Designing a minibinder for the bacterial UPF0310 protein GCM10011514_43770

Target sequence: MKYWIAVVSKEHTLRGVSGGFMQVCHGKEAPLKLMKPNDWLIVYSPKLSMEGDTKCQSFTAIGQAEDENVYQYQMTESFHPFRKNIKFYNCQETSILPLINDLEFIQDKQKWGFPFRFGFLEIKEKDFNLIISRMQPDERD

Starting binder sequence: NEPEEKLLEIIKSYKTMDKEEFIKRFKEYAKENFDRVEIYTFIQRNPEVEEVFDLLLDAIFEDQ

In silico complex, binder last:
């Protein structure tokens, strides 16, 4: 079982939570194929929206991959991103700022935003447990 | 360590090979000698990778 962080604006995260799906890296297929059923996903949102500059800097969602399927979805006639079905949990939105020094996957604390340039990254269970201790995930109704 | 030094040598040789050959050599060596978390750590520790960052992203996410 693996633990993943996806980098997605809060606005797009909320749509994914509502629809029970995830898109990453501008709709790419390959990252989604790395996730196996029951792998954990945490969503980090650097900004509220892709087009704005309003900071969010928070972990905004958490869930588990429901199945292995990676499917193409027609959002518009010209945009057909790949998606994976995620069971999302209730959680508390959690600022990353107090956690920066304790997260092992952040190797350079002065450039703590660098790992999120990957867009999708695997983390170790230790870092996952630290983040969820603050998000306190809970079953949705 | 020796696997990290070898991987860095492959990156530094980027300019002496075409992009397709570079991606293949990087993927083969990284996949055999590193797990994914170790690759993220390696990239963060080595500023030389900045020039090839986008190519490395393509290589990291293609699991086949």
């Amino acid at each position: 079982m693996k633990y993943w962080i996806a980098v997605v604006s809060k606005e797009h995260t909320l749509r994914g939570v509502s629809g029970g799906f995830m898109q990453v890296c501008h709709g790419k297929e390959a990252p989604l194929k790395l996730m196996k059923p029951n792998d954990w996903l945490i969503v980090y949102s650097p900004k509220l929206s892709m087009e704005g500059d309003t900071k969010c800097q928070s972990f905004t969602a958490i869930g588990q991959a429901e199945d292995e399927n990676v499917y193409q979805y027609q959002m518009t006639e010209s945009f057909h991103p790949f998606r994976k079905n995620i069971k999302f949990y209730n959680c508390q939105e959690t600022s990353i700022l107090p956690l920066i020094n304790d997260l092992e996957f952040i190797q350079d604390k002065q450039k703590w935003g660098f790992p999120f340039r990957f867009g999708f990254l695997e983390i170790k269970e230790k870092d996952f447990n630290l983040i969820i201790s603050r998000m306190q995930p809970d079953e949705r109704d | 360590n020796e696997p990290e030094e070898k991987l860095l040598e492959i990156i530094k040789s980027y300019k002496t090979m075409d992009k397709e050959e570079f991606i293949k050599r990087f993927k083969e060596y990284a996949k055999e000698n590193f797990d994914r978390v170790e690759i993220y750590t390696f990239i963060q520790r080595n500023p030389e990778v900045e020039e090839v960052f986008d190519l490395l992203l393509d290589a990291i996410f293609e699991d086949q």

Every structure and binding outcome here comes from prediction, not from measurement.

1. Are the binder substitutions D18→S and E62→S likely to harm binding? Result: No, they are predicted to help. Both remove a negative charge from a loop, and neither position steadily touches the target before or after, so the contacts offer no direct explanation. Elsewhere, binder F61 reaches target L34 and binder D63 forms a salt bridge with target K33, while binder R36 loses its bridge to target E122. This design becomes the template, the best so far and the basis for further substitutions.

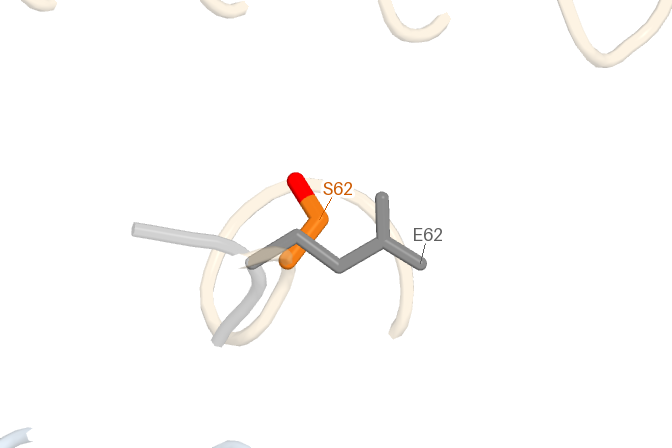
E62→S, with no target residue near enough to draw; close-ups show old side chains in gray, new ones in orange and target residues in blue. In every panel, a dashed line is a polar contact in that particular model; a bond that most other predictions lack is treated as absent in the text.

2. Are R36→M and Y40→F bad news for binding? Result: No, the predicted news is neutral. On binder helix 3, M36 keeps arginine's contact with target E122 but loses target W4 and L34. Binder F40 still lies against target F118, L121 and E122, though without tyrosine's hydroxyl it makes no hydrogen bond to the target's F120 backbone. That bond seems dispensable here. The template stays.

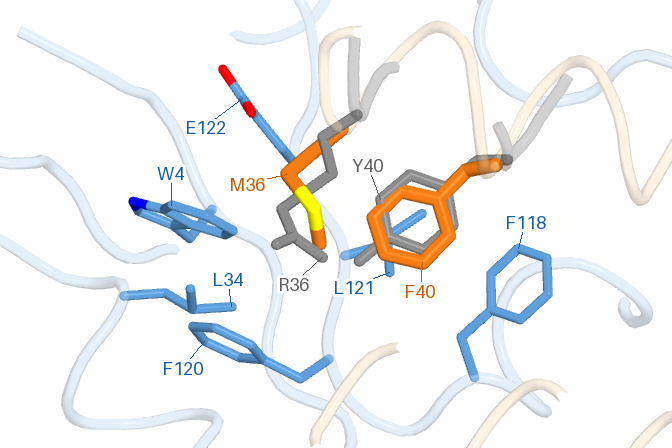
R36→M and Y40→F among target W4, L34, F118, F120, L121 and E122.

3. Say we engineer Y40→F and E50→D into the binder. Gain, loss, or no real change? Result: A predicted loss. Binder F40 again keeps its packing without the hydrogen bond. In a binder loop, the shorter D50 retains the salt bridge to target R117. Binder R36 regains its bridge to target E122 but nears the like charge of target K2. That repulsion or aspartate's shorter reach may be the cost. Neither substitution is kept.

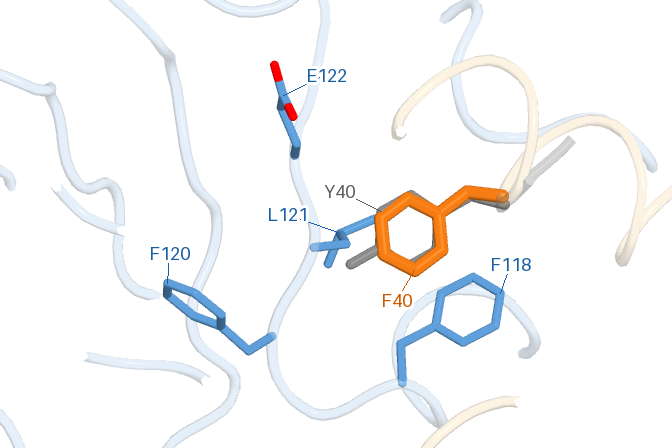
Y40→F beside target F118, F120, L121 and E122.

4. Are Y40→F and F53→S likely to be harmful? Result: Yes, predicted binding falls sharply. In the template, F53 on helix 4 rests against the target's helical patch of F114, R117 and F118. The new design cannot be placed reliably, so its contacts are unknown. Since binder F40 is tolerated in design 2, the likelier problem is a small, polar serine leaving that patch uncovered.

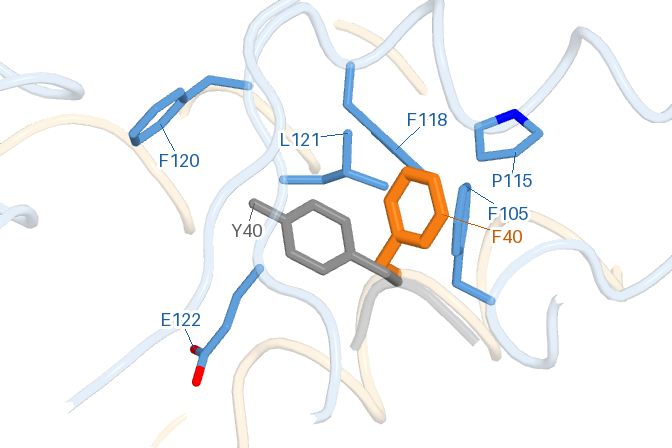
Y40→F, overlaid on the template's pose near target F118, F120, L121 and E122.

5. Do R36→E and F61→L spell trouble? Result: Yes, modelled binding suffers badly, and no dependable complex emerges. Binder position 36 adjoins target E122, which a glutamate could repel. Binder F61, on helix 4, nestles against target P31, L34 and F120, a hydrophobic surface that leucine may cover less fully. Either substitution could be responsible.

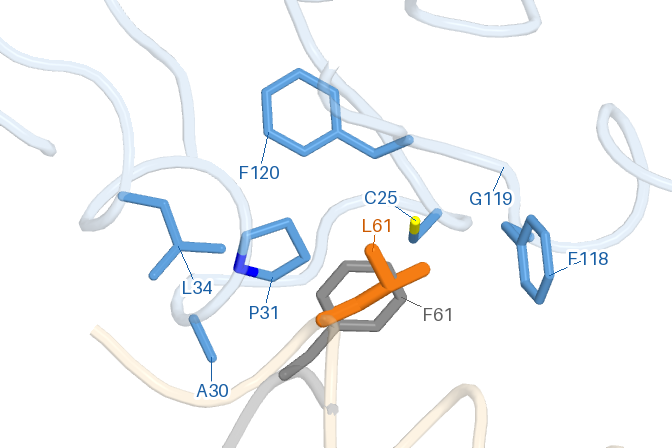
F61→L, overlaid on the template's pose near target C25, P31, L34 and F120.

6. Suppose we introduce Q44→V and L57→F. Gain, loss, or little change? Result: A large predicted loss. The template's Q44, on helix 3, hydrogen-bonds to the backbone of target F105 and Q107, which valine's side chain cannot do. Its L57, on helix 4, touches target F118, where a bulkier ring might crowd. Both explanations are inferences, as the binder's placement becomes uncertain.

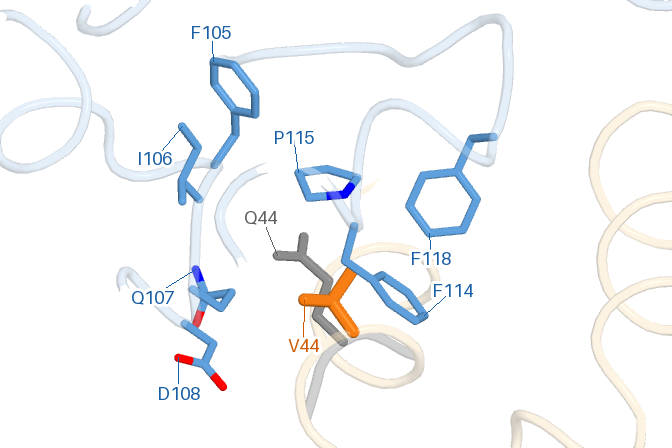
Q44→V, overlaid on the template's pose near target F105, Q107, F114 and P115.

7. Is Q44→V with F53→L likely to hurt? Result: Yes, binding is predicted to be far weaker, with no clear docking position. Valine again cannot supply glutamine's hydrogen bonds. Leucine keeps binder position 53 hydrophobic but lacks a flat ring to set against target F114 and F118. The shared valine is a suspect, though neither design isolates it.

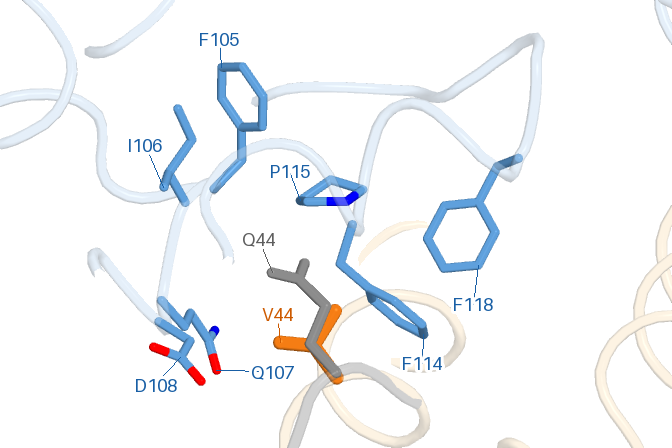
Q44→V with target F105, Q107, F114 and P115.

8. Are F53→K and D63→G bad news? Result: Yes, computed binding drops steeply, and the binder finds no convincing fit. Lysine would bring a positive charge to the target's aromatic patch, close to target R117. Glycine removes the binder loop's salt bridge to target K33. Both plausibly contribute.

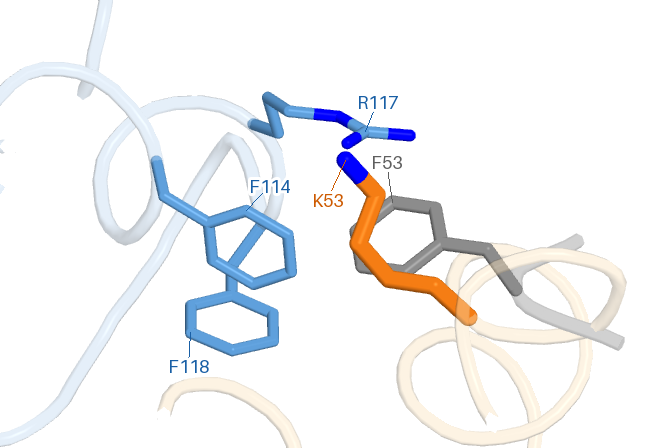
F53→K, overlaid on the template's pose near target F114, R117 and F118.

9. Say we build in Y40→R and F61→E. Gain, loss, or no real change? Result: A heavy predicted loss. Two binder rings give way to charged side chains, and the complex is too uncertain to read. Glutamate seems poorly suited to target P31, L34 and F120, whereas arginine's long stem might preserve some packing on target F118 and L121. This pair cannot separate their effects.

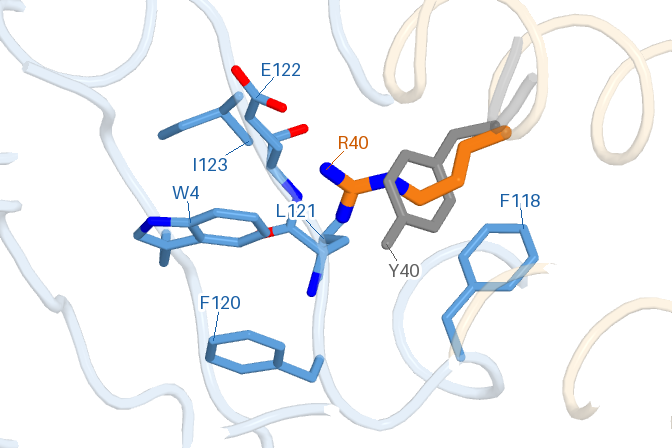
Y40→R, overlaid on the template's pose near target F118, F120, L121 and E122.

10. Are Y40→K and E50→Q likely to be harmful? Result: Yes, they are expected to be very harmful. Lysine gives up tyrosine's ring against target F118 and L121, and neutral glutamine cannot form a salt bridge with target R117. Either loss could matter, but there is no trustworthy placement to check.

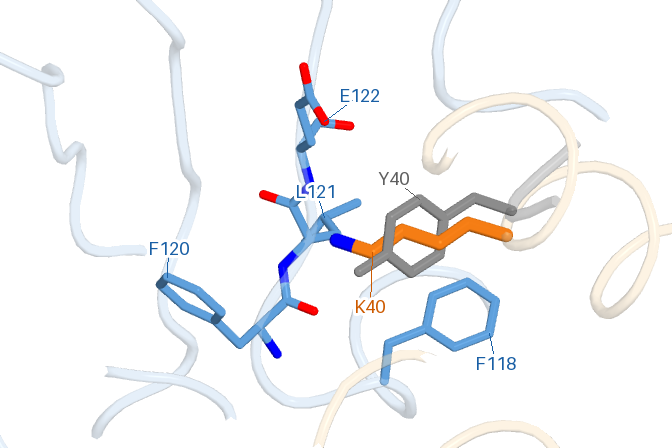
Y40→K, overlaid on the template's pose near target F118, F120, L121 and E122.

11. Do I43→L and D58→E mean bad news? Result: Yes, predicted binding suffers. On binder helix 3, I43 touches target F114 and F118, while leucine reaches only F118, suggesting that side-chain branching matters. On helix 4, binder D58 only grazes target K28, and glutamate makes no lasting contact. Binder Y40 also parts from target E122, and binder D63 loses its bridge to target K33. Design 1 remains the template.

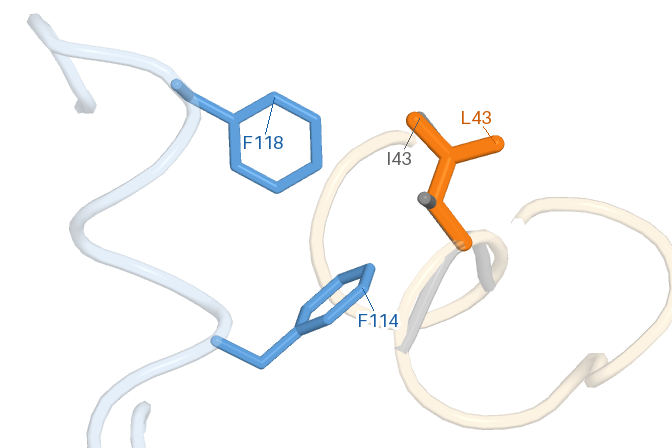
I43→L beside target F114 and F118.

12. Suppose we combine R36→V and Y40→R. Gain, loss, or little change? Result: A large predicted gain. Binder V36 keeps contact with target E122 and lets go of target W4 and L34. Binder R40 lies along target F118 and L121 as tyrosine does, but its backbone hydrogen bond goes to target E122 instead of F120. Binder D35 gains a salt bridge to target K124, binder V37 trades target E122 for E104, and binder Q44 loses its bonds to target F105 and Q107.

Helix 3 may sit better this way, though neither substitution can take sole credit. Arginine's fit here also points to F61→E, or to having arginines at both binder positions 36 and 40, as the trouble in design 9. This design becomes the template.

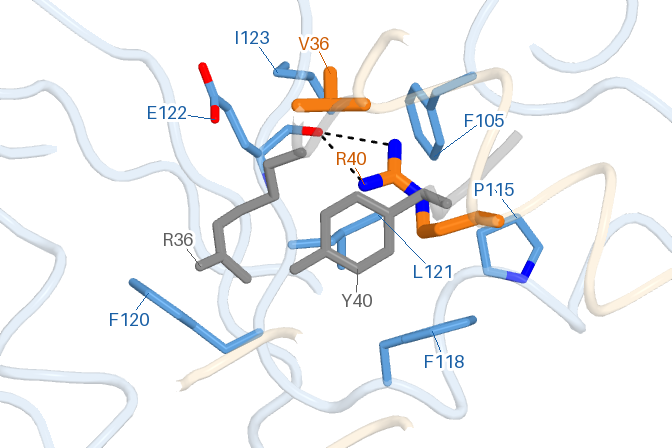
R36→V and Y40→R near target F118, F120, L121 and E122.

13. Are E50→Q and F61→L likely to hurt binding? Result: Yes, severely in the prediction, which leaves the binder's position unresolved. Glutamine removes the charge that pairs with target R117. Leucine replaces a ring that now meets target C25, A30, P31 and F120. Each has appeared in another large loss, suggesting that both native side chains matter.

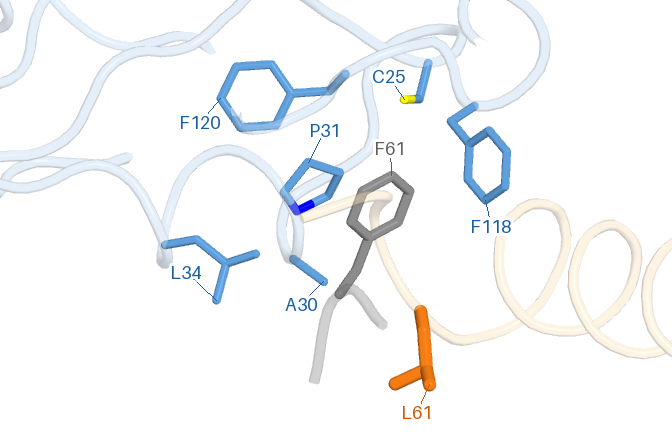
F61→L, overlaid on the template's pose near target C25, A30, P31 and F120.

14. Are V36→M and R40→Q bad news? Result: Yes, modelled binding suffers greatly. Yet binder M36 still touches target E122, and binder Q40 keeps arginine's packing partners and backbone bond, so these contacts do not explain the drop. Nearby, binder D35 loses packing against target K124, binder V37 leaves target E104 and F105 for E122, and binder Q44 recovers its earlier bonds. The helix may be slipping toward its former position, or arginine's charge may matter near target E122.

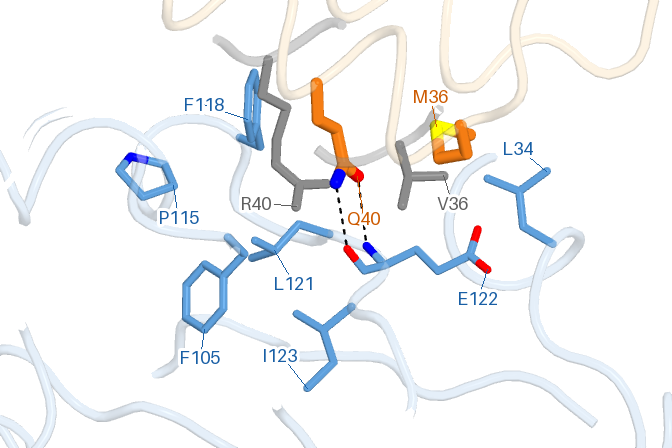
V36→M and R40→Q near target L34, F118, L121 and E122.

15. Say we make V37→T and E50→Q. Gain, loss, or no real change? Result: A large computed loss, without a reliable complex. The template's V37, on helix 3, fits among target E104, F105, Q107 and K124, where threonine would add a polar hydroxyl. Giving up the salt bridge to target R117 is an equally available explanation.

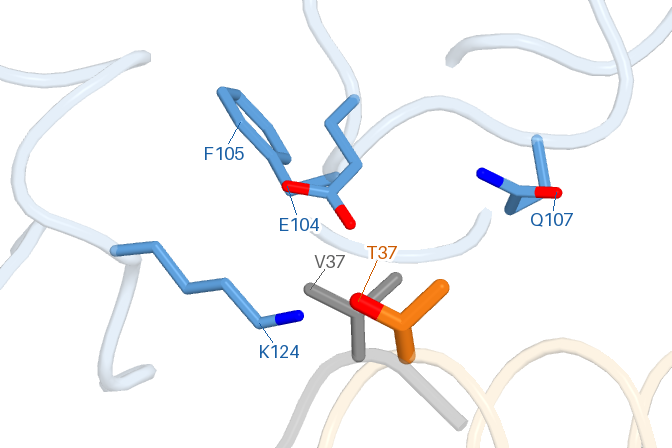
V37→T, overlaid on the template's pose near target E104, F105, Q107 and K124.

16. Are R45→M and E50→V likely to be harmful? Result: Yes, predicted binding is far worse, and the docking is uncertain. Binder R45, on helix 3, only brushes target Q107. Suspicion therefore falls more on binder V50, which has no charge to offer target R117.

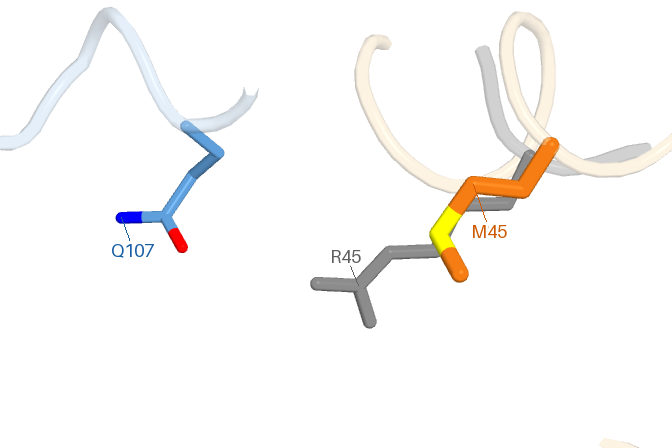
R45→M, overlaid on the template's pose near target Q107.

17. Do I43→Y and Q44→F spell trouble? Result: Yes, expected binding plunges, with no credible arrangement to inspect. Both template residues touch target F114, and binder Q44 now hydrogen-bonds to the backbone of target K111. Two larger rings may overcrowd this spot, and phenylalanine's side chain cannot make that bond. The template is unchanged.

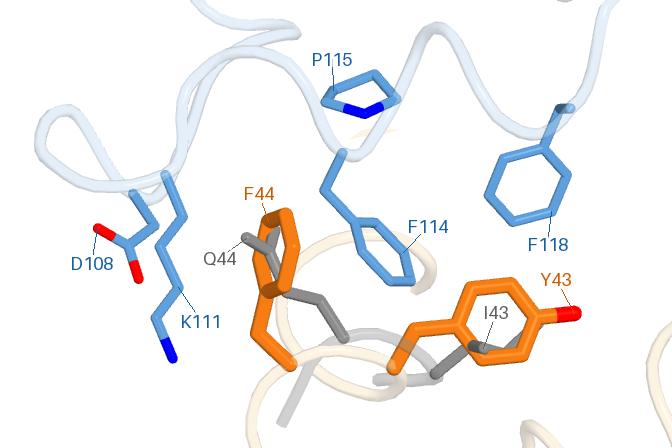
I43→Y and Q44→F, overlaid on the template's pose near target K111, F114, P115 and F118.

The best overall is design 12, which carries D18→S, R36→V, Y40→R and E62→S and is predicted to bind far better than the starting binder.

Final sequence: NEPEEKLLEIIKSYKTMSKEEFIKRFKEYAKENFDVVEIRTFIQRNPEVEEVFDLLLDAIFSDQ

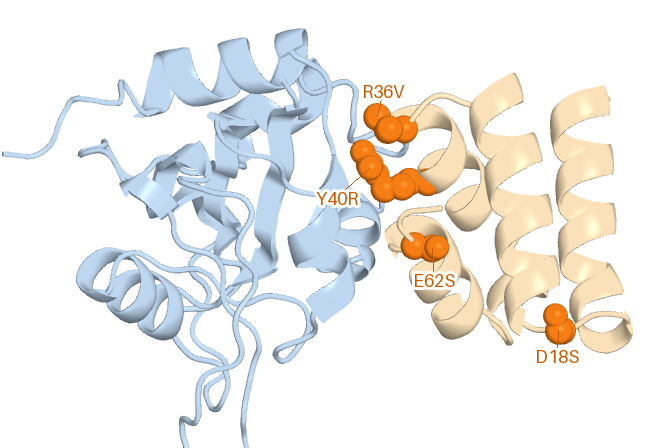
The final complex, with the target in pale blue, the binder in pale orange and side chains that differ from the start as orange spheres.

What does this target want from a binder? The substitutions all come in pairs, so preferences at single positions are inferred. The predictions favor hydrophobic cover around target F118, supplied by binder I43, F53, L57 and I60, plus an aromatic F61 on the binder against target P31 and F120. Along binder helix 3, they favor compact valines at 36 and 37 together with R40, which both packs and reaches the target's strand backbone, and a hydrogen-bonding glutamine at 44. Acidic binder residues complete the interface, with E50 facing target R117 and D35 facing target K124.

The predictions disfavor designs that remove the rings at binder positions 53 or 61, shorten or neutralize E50, reshape I43, or make position 44 hydrophobic. Position 40 accepts either a ring or arginine depending on the rest of the binder, so it is best judged together with its neighbors.